# A minibinder for a mycobacterial DUF3060 protein

The target is a DUF3060 domain-containing protein from Mycobacteriaceae: MVTAPAAHAIYGDTHIVGQGIRQTVDCNDATLYVLGSQNIINVVGSCWAITVQGSSNTIIADTVVNDITVYGIDQTVFFHNGEPALIDRGRELGMANRLQRVPA

We start from this 84-residue minibinder: DKLKVFELTILGETLKVLLDEDDKGNIFINFVDEKGNEYFVFISEKDGKIYINAYSQKKDERSKEIIIEVLKELEKLGLIELNQ

Predicted starting complex, target first:
């Protein structure tokens, strides 16, 4: 188990802040924020949105409705269902990220 | 639609900076120096309190100083607001 801090909710949203966190969370129809580096987050249920900021984070989500937005580099966000807007802000700094629908 | 990308010179470092804001008022600051070292800052507000989460690729005192000075400069320029 990689050390905390653990996920916490702000305004119904879930915030995962740290480095090397490996966790399964449920968005409960709200927004998931992942801030840090080398986190591996499995997301169950439905998210309104997912926002990731940092480096080398990996998010595997089920359903995302509105958007997936990524800041930083070398991050991967996979999702199975939904038609979210895919917004890669890393490109503005010449950085590569991977936002992609994948089979369940 | 609040995205801004620009350069700052901080403590002798040239930094390429991205500043963005989402519709909830969260502030995202990402910057990179000429050697490719990366820095991330997230600023949020809840119940009138400001929360700042910062991360740098290098874990040294200089990186902490650079983050602090970037935040001071952005506030001086009126691009972020750190006091309530």
């Amino acid at each position: 188990m990689v050390t905390a801090p653990a996920a916490h909710a702000i305004y119904g949203d879930t915030h995962i802040v740290g480095q090397g966190i490996r966790q399964t969370v449920d968005c409960n129809d709200a927004t998931l924020y992942v801030l840090g580096s080398q986190n591996i987050i499995n997301v169950v249920g439905s998210c309104w949105a997912i926002t990731v900021q940092g480096s080398s984070n990996t998010i595997i989500a089920d359903t995302v409705v509105n958007d997936i937005t990524v800041y930083g580099i070398d991050q991967t966000v996979f999702f199975h269902n939904g038609e979210p807007a895919l917004i890669d802000r890393g490109r503005e700094l010449g950085m590569a990220n991977r936002l992609q629908r994948v089979p369940a | 639609d609040k995205l801004k990308v620009f350069e700052l010179t901080i403590l002798g470092e040239t930094l390429k900076v991205l500043l963005d804001e989402d519709d909830k008022g969260n502030i995202f600051i990402n910057f990179v120096d000429e050697k490719g070292n990366e820095y991330f800052v997230f600023i949020s507000e809840k119940d009138g309190k400001i929360y700042i989460n910062a991360y740098s690729q290098k874990k040294d005192e200089r990186s902490k100083e650079i983050i602090i000075e970037v935040l001071k400069e952005l506030e001086k320029l009126g691009l972020i607001e750190l006091n309530q």

The binder lays its strands across the target's Y33, T51, Q53 and Y71, which also sit in strands. Adjoining these are the target's helical residues R89, E92 and L93, and loops carrying G54, G72, I73 and M95.

All the structures and binding effects we discuss come from computation, with nothing measured. Each mutant is built on and compared with the parent sequence, meaning the best design up to that point.

## K59E

K59E is expected to leave affinity about where it is. The lysine, in a binder loop, has no lasting contact with the target, while glutamate forms a hydrogen bond to the target's Q19. This added bond brings no evident benefit, and we keep the parent sequence.

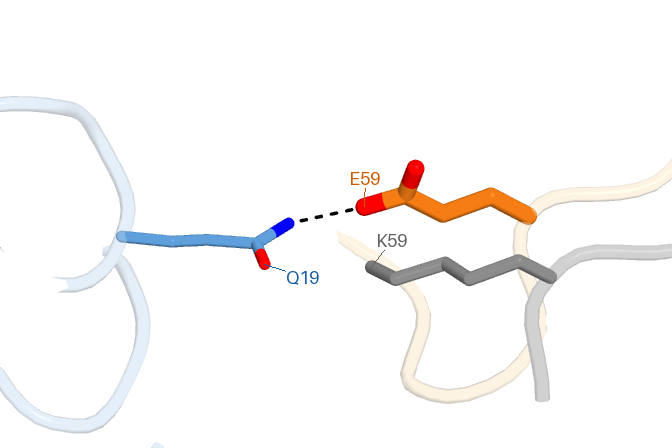
K59E is shown near the target's Q19, with the old side chain gray, the new one orange and target residues blue. Only one of the repeated predictions is pictured each time, with dashes for its possible hydrogen bonds; a bond that most other predictions lack is treated as absent in the text.

## K16D

With K16D, we expect affinity to fall sharply. The lysine, on the binder's second strand, only grazes the target's L93, and the aspartate mutant cannot be placed reliably on the target. So faint a contact hardly explains the loss, though a negative charge may be unwelcome near the target's E92. The lysine stays.

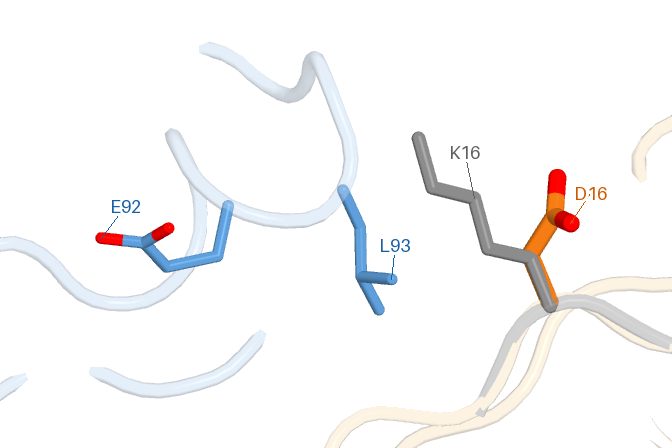
K16D, laid onto the parent's pose, is shown with the target's E92 and L93.

## V17I+L18F+F40L+K46R

Together, V17I+L18F+F40L+K46R are expected to reduce affinity. On the binder's second strand, L18 nestles among the target's Y71, R89, E92 and L93, whereas phenylalanine retains only L93. On the fourth strand, F40L trades the target's G72 for L35 and G36.

V17I gives up a faint contact with the target's L93, and K46R exchanges packing against its I10 for a hydrogen bond to the Y11 backbone. This mutant alone cannot assign the blame, and we discard it.

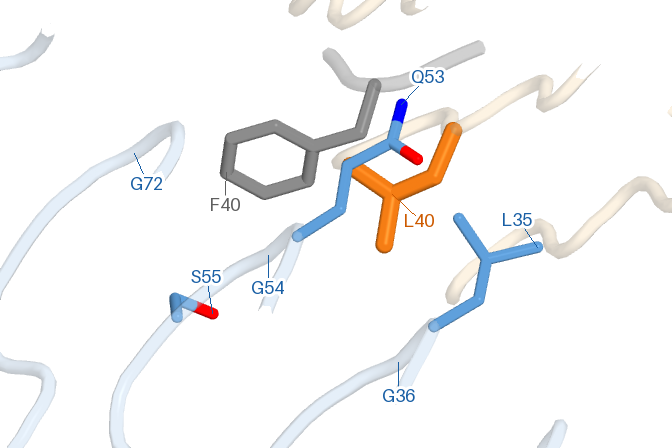
The F40L change is shown among the target's L35, G36, Q53, G54 and G72.

## N30D

N30D makes little difference to predicted affinity. Asparagine, on the binder's third strand, hydrogen-bonds to the target's Q53 and leans against Y71. Aspartate instead bonds to the target's G72 backbone and touches L93. The two polar side chains are nearly the same size and appear to make an even trade, so the parent sequence stands.

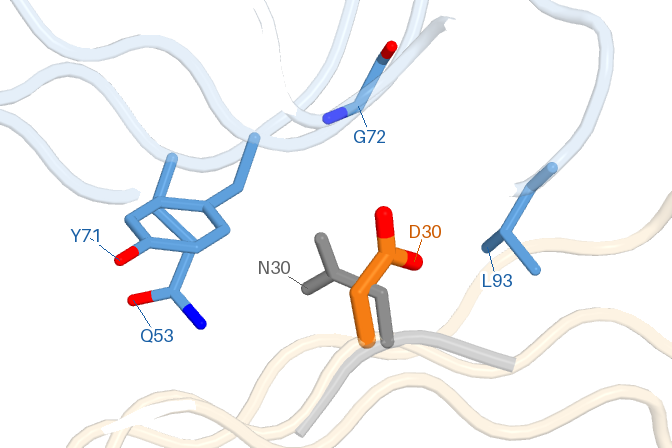
N30D is shown with the target's Q53, Y71, G72 and L93.

## F40L

On its own, F40L is expected to reduce affinity. Phenylalanine covers the target's Q53, G54 and G72; leucine keeps Q53 and G54 but shifts toward L35 and G36. Glycines leave the backbone exposed, and a flat ring probably covers that surface better than a branched chain does. This change could account for the earlier loss in combination, and we keep phenylalanine.

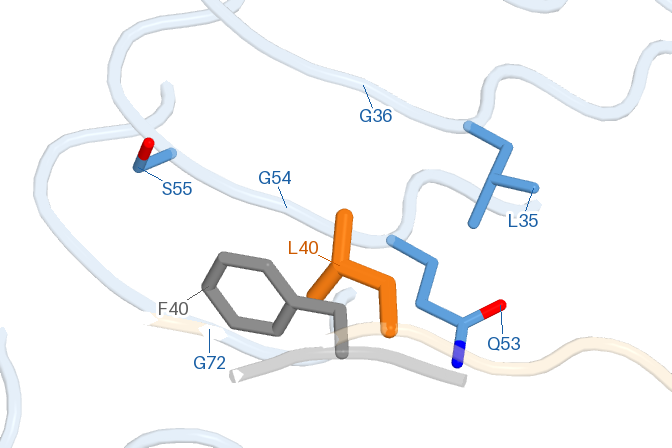
F40L is shown with the target's L35, G36, Q53, G54 and G72.

## E38Y

We expect E38Y to enhance affinity. Glutamate, on the binder's fourth strand, lies against the target's I73 and M95, which are nonpolar company for a charged group. Tyrosine keeps these contacts and extends over G54 and G72, plausibly burying more of the loop surface.

Meanwhile the binder's F40 moves from the target's G72 toward L35 and G36, and the binder's Y55 loses its hydrogen bond to the target's S37. This mutant becomes the parent sequence.

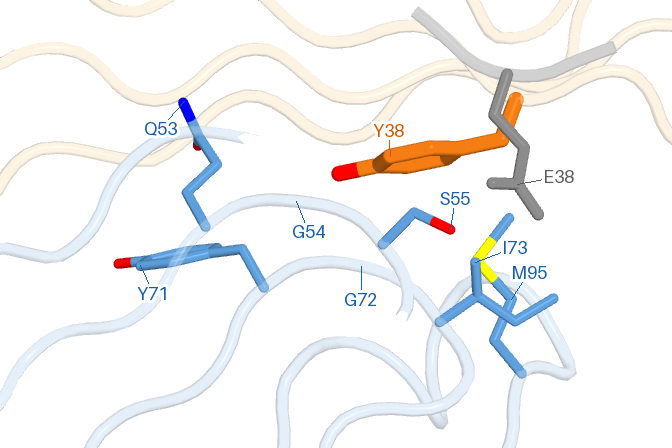
E38Y is shown with the target's G54, G72, I73 and M95.

## K16R+N30D+V32L+F40W

The combination K16R+N30D+V32L+F40W is expected to enhance affinity. Where lysine skims the target's L93, the binder's R16 rests against it and hydrogen-bonds to its backbone. The binder's D30 keeps the bond to the target's Q53 and adds one to the G72 backbone.

On the third strand, V32L reaches the target's L93 as well as M95. F40W maintains contact with its L35, Q53 and G54 while letting go of G36. Elsewhere, the binder's D1 gains a salt bridge to the target's R89, and the binder's V5 meets E92. Fuller coverage around L93 may help, but no single change can claim the gain. We carry all four into the new parent sequence.

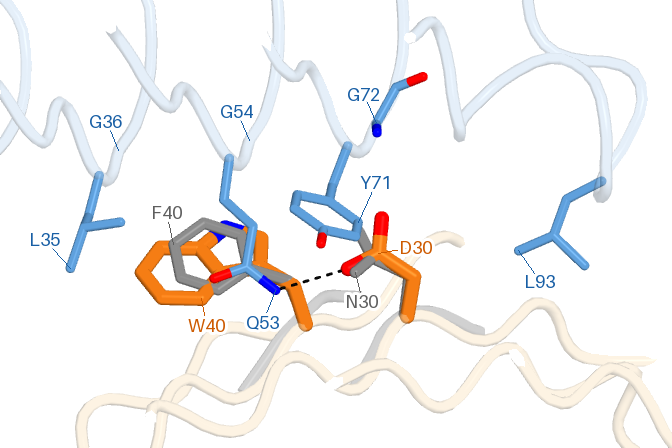
F40W and N30D are shown with the target's L35, Q53, G54, G72 and L93.

## L18V+D22L+I29Y+D30M

A large drop in affinity is expected for L18V+D22L+I29Y+D30M. The model finds no dependable binding arrangement, so we can reason only from the parent's contacts. D22L removes the group that bonds to the target's Y33, and D30M the group that bonds to its Q53 and G72. L18V shortens a side chain wedged against the target's helix, while I29Y enlarges one with little contact. Any of these could contribute, and none is kept.

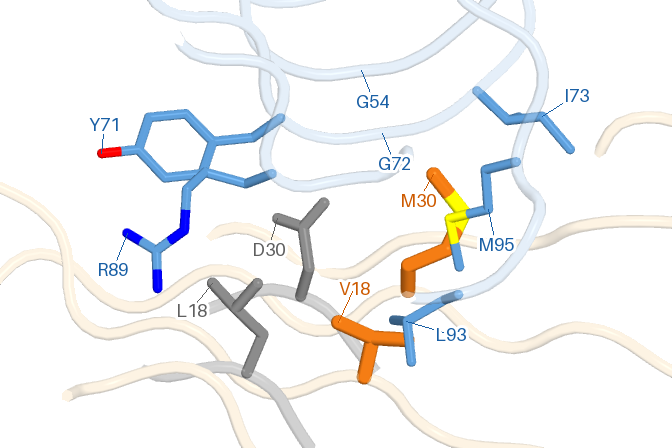
D30M and L18V are shown near the target's Y71, G72, R89 and L93.

## D20E+F28S+D30L+V41R

D20E+F28S+D30L+V41R is expected to reduce affinity greatly, and its placement on the target is uncertain. In the parent, the binder's D20 bonds to the target's Y71 and pairs with R89, a geometry that longer glutamate might upset. F28S removes a ring from the target's T51 and Y71, and D30L removes hydrogen-bonding ability. The binder's V41 bonds to the target's Q53 through its backbone, so arginine's effect is harder to read. We set the whole group aside.

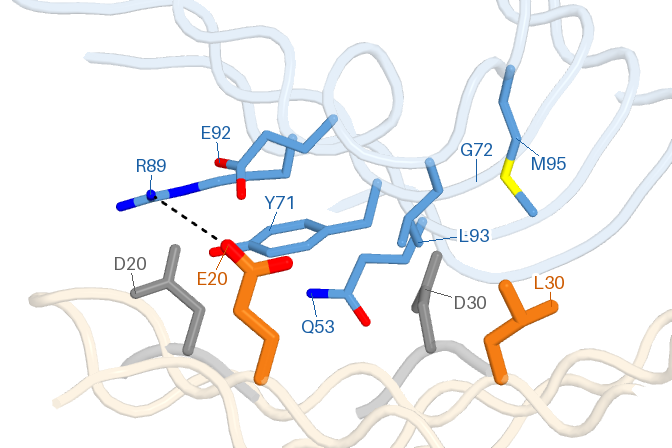
D30L and D20E are shown near the target's Q53, Y71, G72 and R89.

## D30R

D30R alone is enough to cause a steep fall in predicted affinity. The binder's aspartate bonds to the target's Q53 and G72 backbone, while the arginine mutant yields no trustworthy complex. A long, positive side chain probably cannot fit where short asparagine and aspartate do. Aspartate remains.

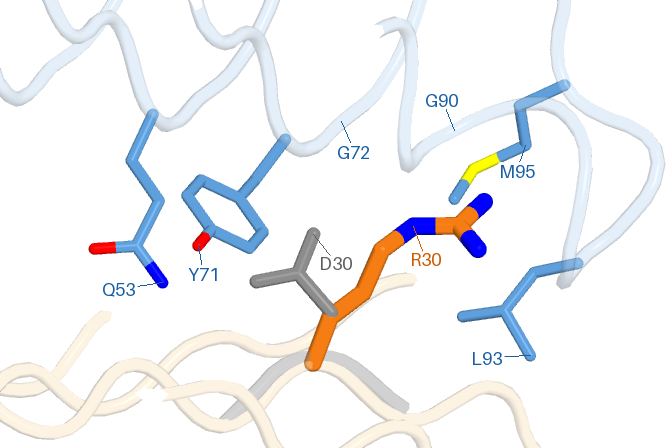
D30R, laid onto the parent's pose, is shown near the target's Q53, Y71, G72 and L93.

## R16K+K24R+L32I+Y55Q

Affinity is expected to hold roughly steady with R16K+K24R+L32I+Y55Q. Lysine at binder position 16 still touches the target's L93, but bonds to the backbone of E92 instead. K24R, in a loop, preserves the salt bridge to the target's D13. L32I keeps the target's M95 and loses L93, and Y55Q turns a glancing contact with its Q19 into a hydrogen bond. These mostly conservative changes are tolerated together, without displacing the parent sequence.

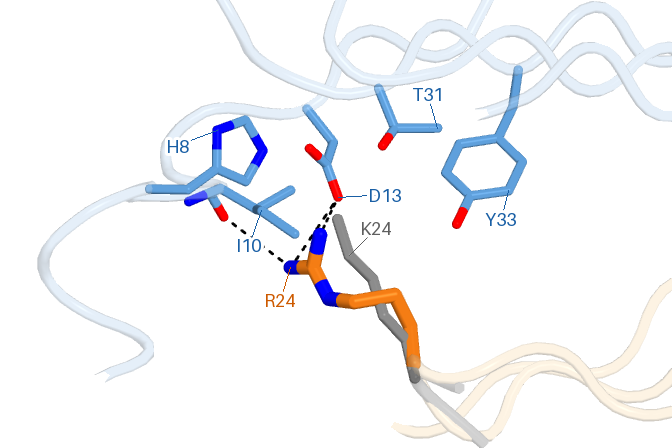
K24R is shown with the target's H8, D13 and Y33.

## K24V

For K24V, the prediction is essentially unchanged affinity. The binder loses its salt bridge to the target's D13, and valine merely brushes Y33. A charge pair on a loop may be worth little because water competes for both partners. We retain lysine, although it appears dispensable.

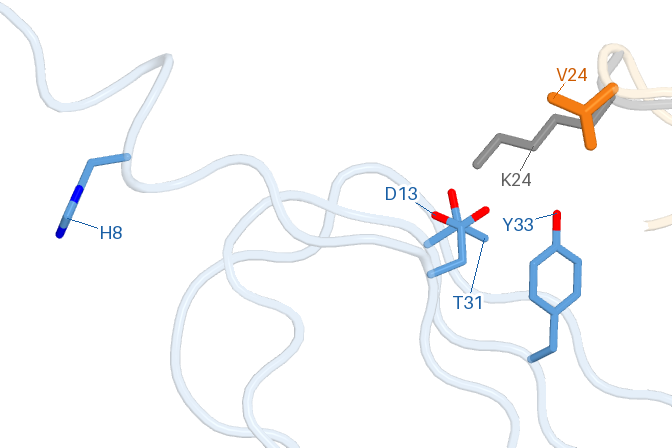
K24V is shown near the target's D13, T31 and Y33.

## K24F+D30Y+W40H+F42N

We expect K24F+D30Y+W40H+F42N to reduce affinity severely, and no convincing bound structure emerges. D30Y puts a bulky ring where aspartate bonds to the target's Q53 and G72. W40H and F42N replace the binder's large rings against the target's L35 with smaller, polar groups. K24F removes the salt bridge to its D13, though that loss is tolerated with valine. Crowding and poorer packing are both plausible, and the mutant is dropped.

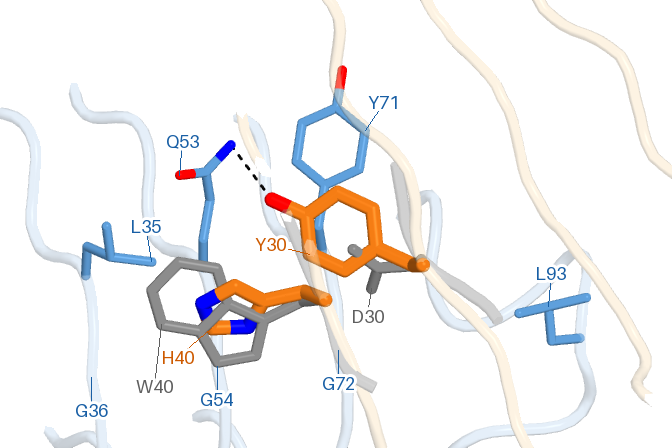
D30Y and W40H are shown near the target's L35, Q53, G54 and G72.

## F42Y

F42Y is expected to be about neutral for affinity. On the binder's fourth strand, tyrosine preserves phenylalanine's contact with the target's L35, and also touches and hydrogen-bonds to H15. The new bond may only repay the cost of taking the hydroxyl out of water. The parent sequence is unchanged.

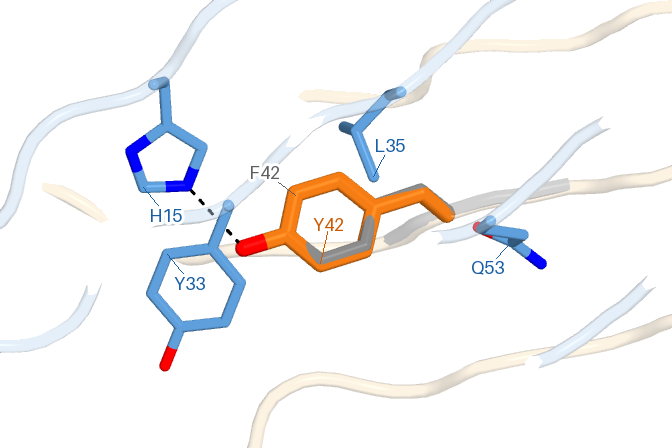
F42Y is shown with the target's H15, Y33, L35 and Q53.

## L18W

Predicted affinity drops steeply with L18W. Leucine contacts the target's Y71, R89, E92 and L93, but tryptophan, like phenylalanine earlier, holds only L93. The disturbance spreads, as the binder's D30 loses its bond to the target's G72 and the binder's Y38 leaves M95. The ring is probably too large for this recess, so leucine stays.

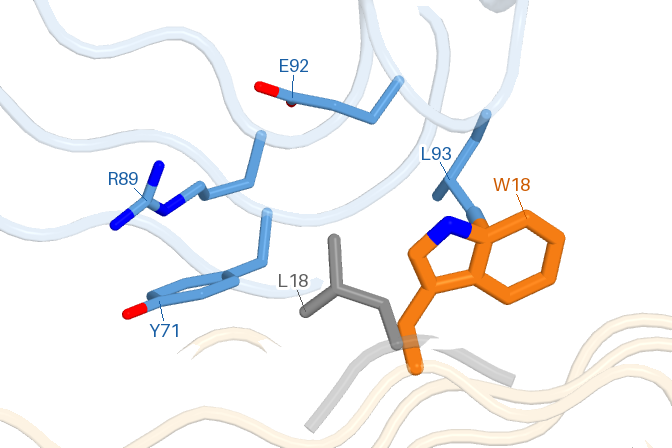
L18W is shown among the target's Y71, R89, E92 and L93.

## Y38E

Restoring glutamate through Y38E is expected to reduce affinity. Tyrosine spans the target's G54, G72 and M95, whereas glutamate reaches only I73. The binder's D30 also loses its bond to the target's G72. We now see the preference for tyrosine in both directions and in different backgrounds, and we keep it.

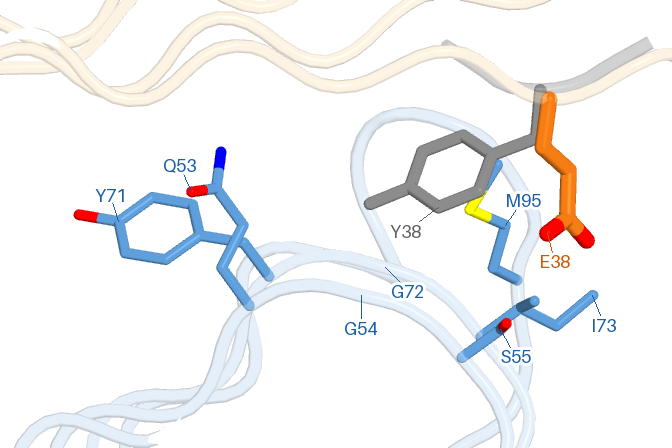
Y38E is shown with the target's G54, G72, I73 and M95.

## L3F+D30S+V41A+F42M

L3F+D30S+V41A+F42M brings a large expected reduction in affinity. L3F, in a binder loop, still meets the target's R89 and E92, and F42M keeps its L35 while adding Y33. However, serine at binder position 30 loses the bonds to the target's Q53 and G72, and V41A loses the backbone bond to Q53. Weaker anchoring around Q53 is a reasonable suspect, though it is not isolated here. We keep none of these changes.

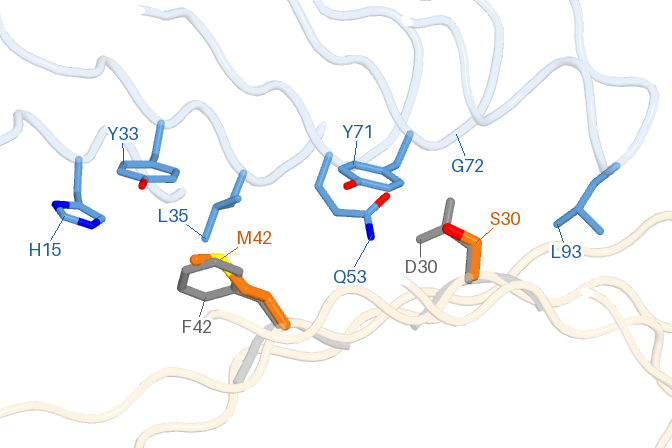
D30S and F42M are shown with the target's Y33, L35, Q53 and G72.

## L3M+R16K+D20V+D30G

With L3M+R16K+D20V+D30G, affinity is expected to be much lower. D20V still touches the target's Y71 but loses both the hydrogen bond to it and the salt bridge to R89. D30G gives up the bonds to the target's Q53 and G72. L3M and R16K leave only faint contacts with the target's helix, and the binder's D22 detaches from the target's Y33. The lost polar network may well explain the result, and we stay with the parent sequence.

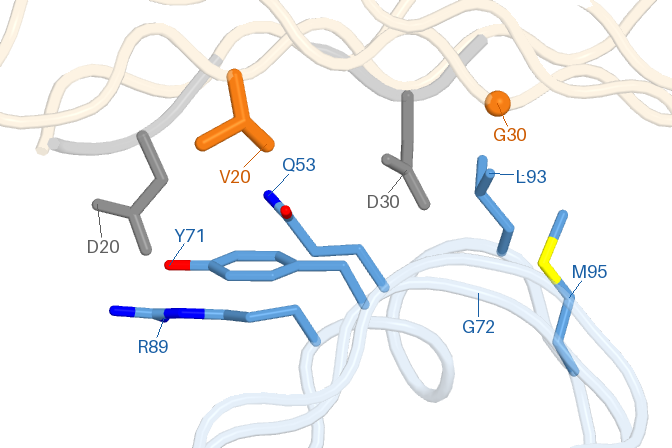
D30G and D20V are shown with the target's Q53, Y71, G72 and R89.

## R16K+L32V+W40F+K64R

We expect no appreciable shift in affinity from R16K+L32V+W40F+K64R. The binder's K16 touches the target's L93 and bonds to the E92 backbone. L32V loses steady contact with the target's L93 and M95, while W40F keeps the parent's contacts and regains G36. Position 64, in the binder's helix, stays clear of the target with either residue.

This mutant undoes most of K16R+N30D+V32L+F40W at no evident cost, yet N30D alone is neutral in the starting design. The source of that gain remains unresolved, and the parent sequence stands.

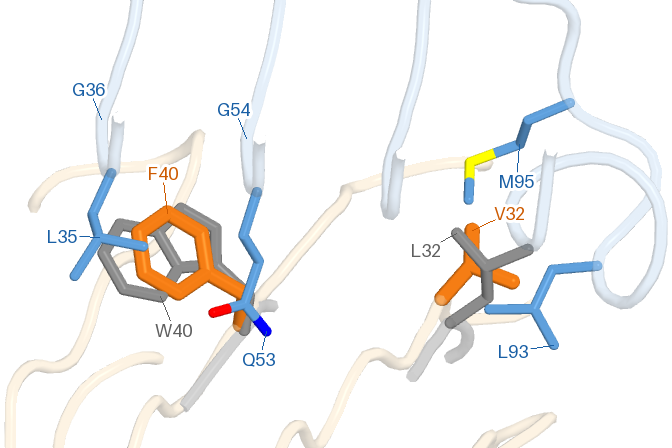
W40F and L32V are shown near the target's L35, Q53, G54, L93 and M95.

## The resulting design

The best design carries K16R+N30D+V32L+E38Y+F40W: DKLKVFELTILGETLRVLLDEDDKGNIFIDFLDEKGNYYWVFISEKDGKIYINAYSQKKDERSKEIIIEVLKELEKLGLIELNQ

Its interface is modelled with confidence, and it is expected to have much higher affinity than the starting design.

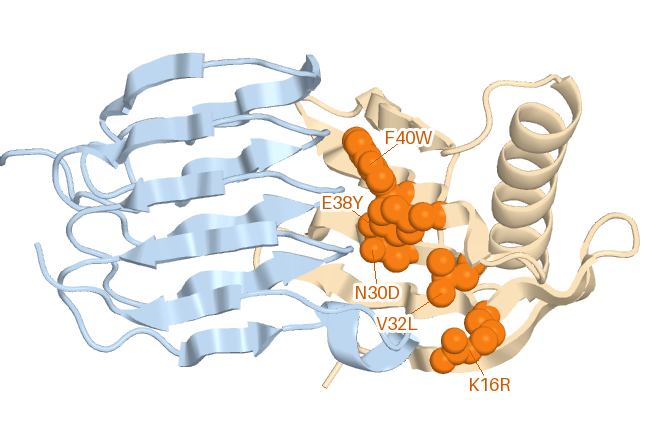
The final complex shows the target in pale blue, the binder in pale orange and the side chains that differ from the start as orange spheres.

## What this target wants

The predictions favor aromatic cover over the target's glycine-bearing loops: tyrosine rather than glutamate at binder position 38, and phenylalanine or tryptophan rather than leucine at 40. Against the target's Y71 and helix, they favor leucine at binder position 18, where tryptophan is costly. Nearby, binder position 16 suits lysine or arginine, and aspartate is best avoided.

At binder position 30, they favor a short hydrogen-bonding side chain, aspartate or asparagine, facing the target's Q53 and G72. Arginine is strongly disfavored there, and the other replacements also fare badly, though only in combinations. The binder's D20, D22, F28 and V41 look worth preserving for their contacts with the target's R89, Y71, Y33, T51 and Q53, but none is tested alone.

There is more freedom at binder positions 24, 32, 55 and 59, and position 42 accepts phenylalanine or tyrosine. Extra hydrogen bonds at these margins bring little predicted benefit, so the predictions favor attending first to shape and chemistry at the center of the site.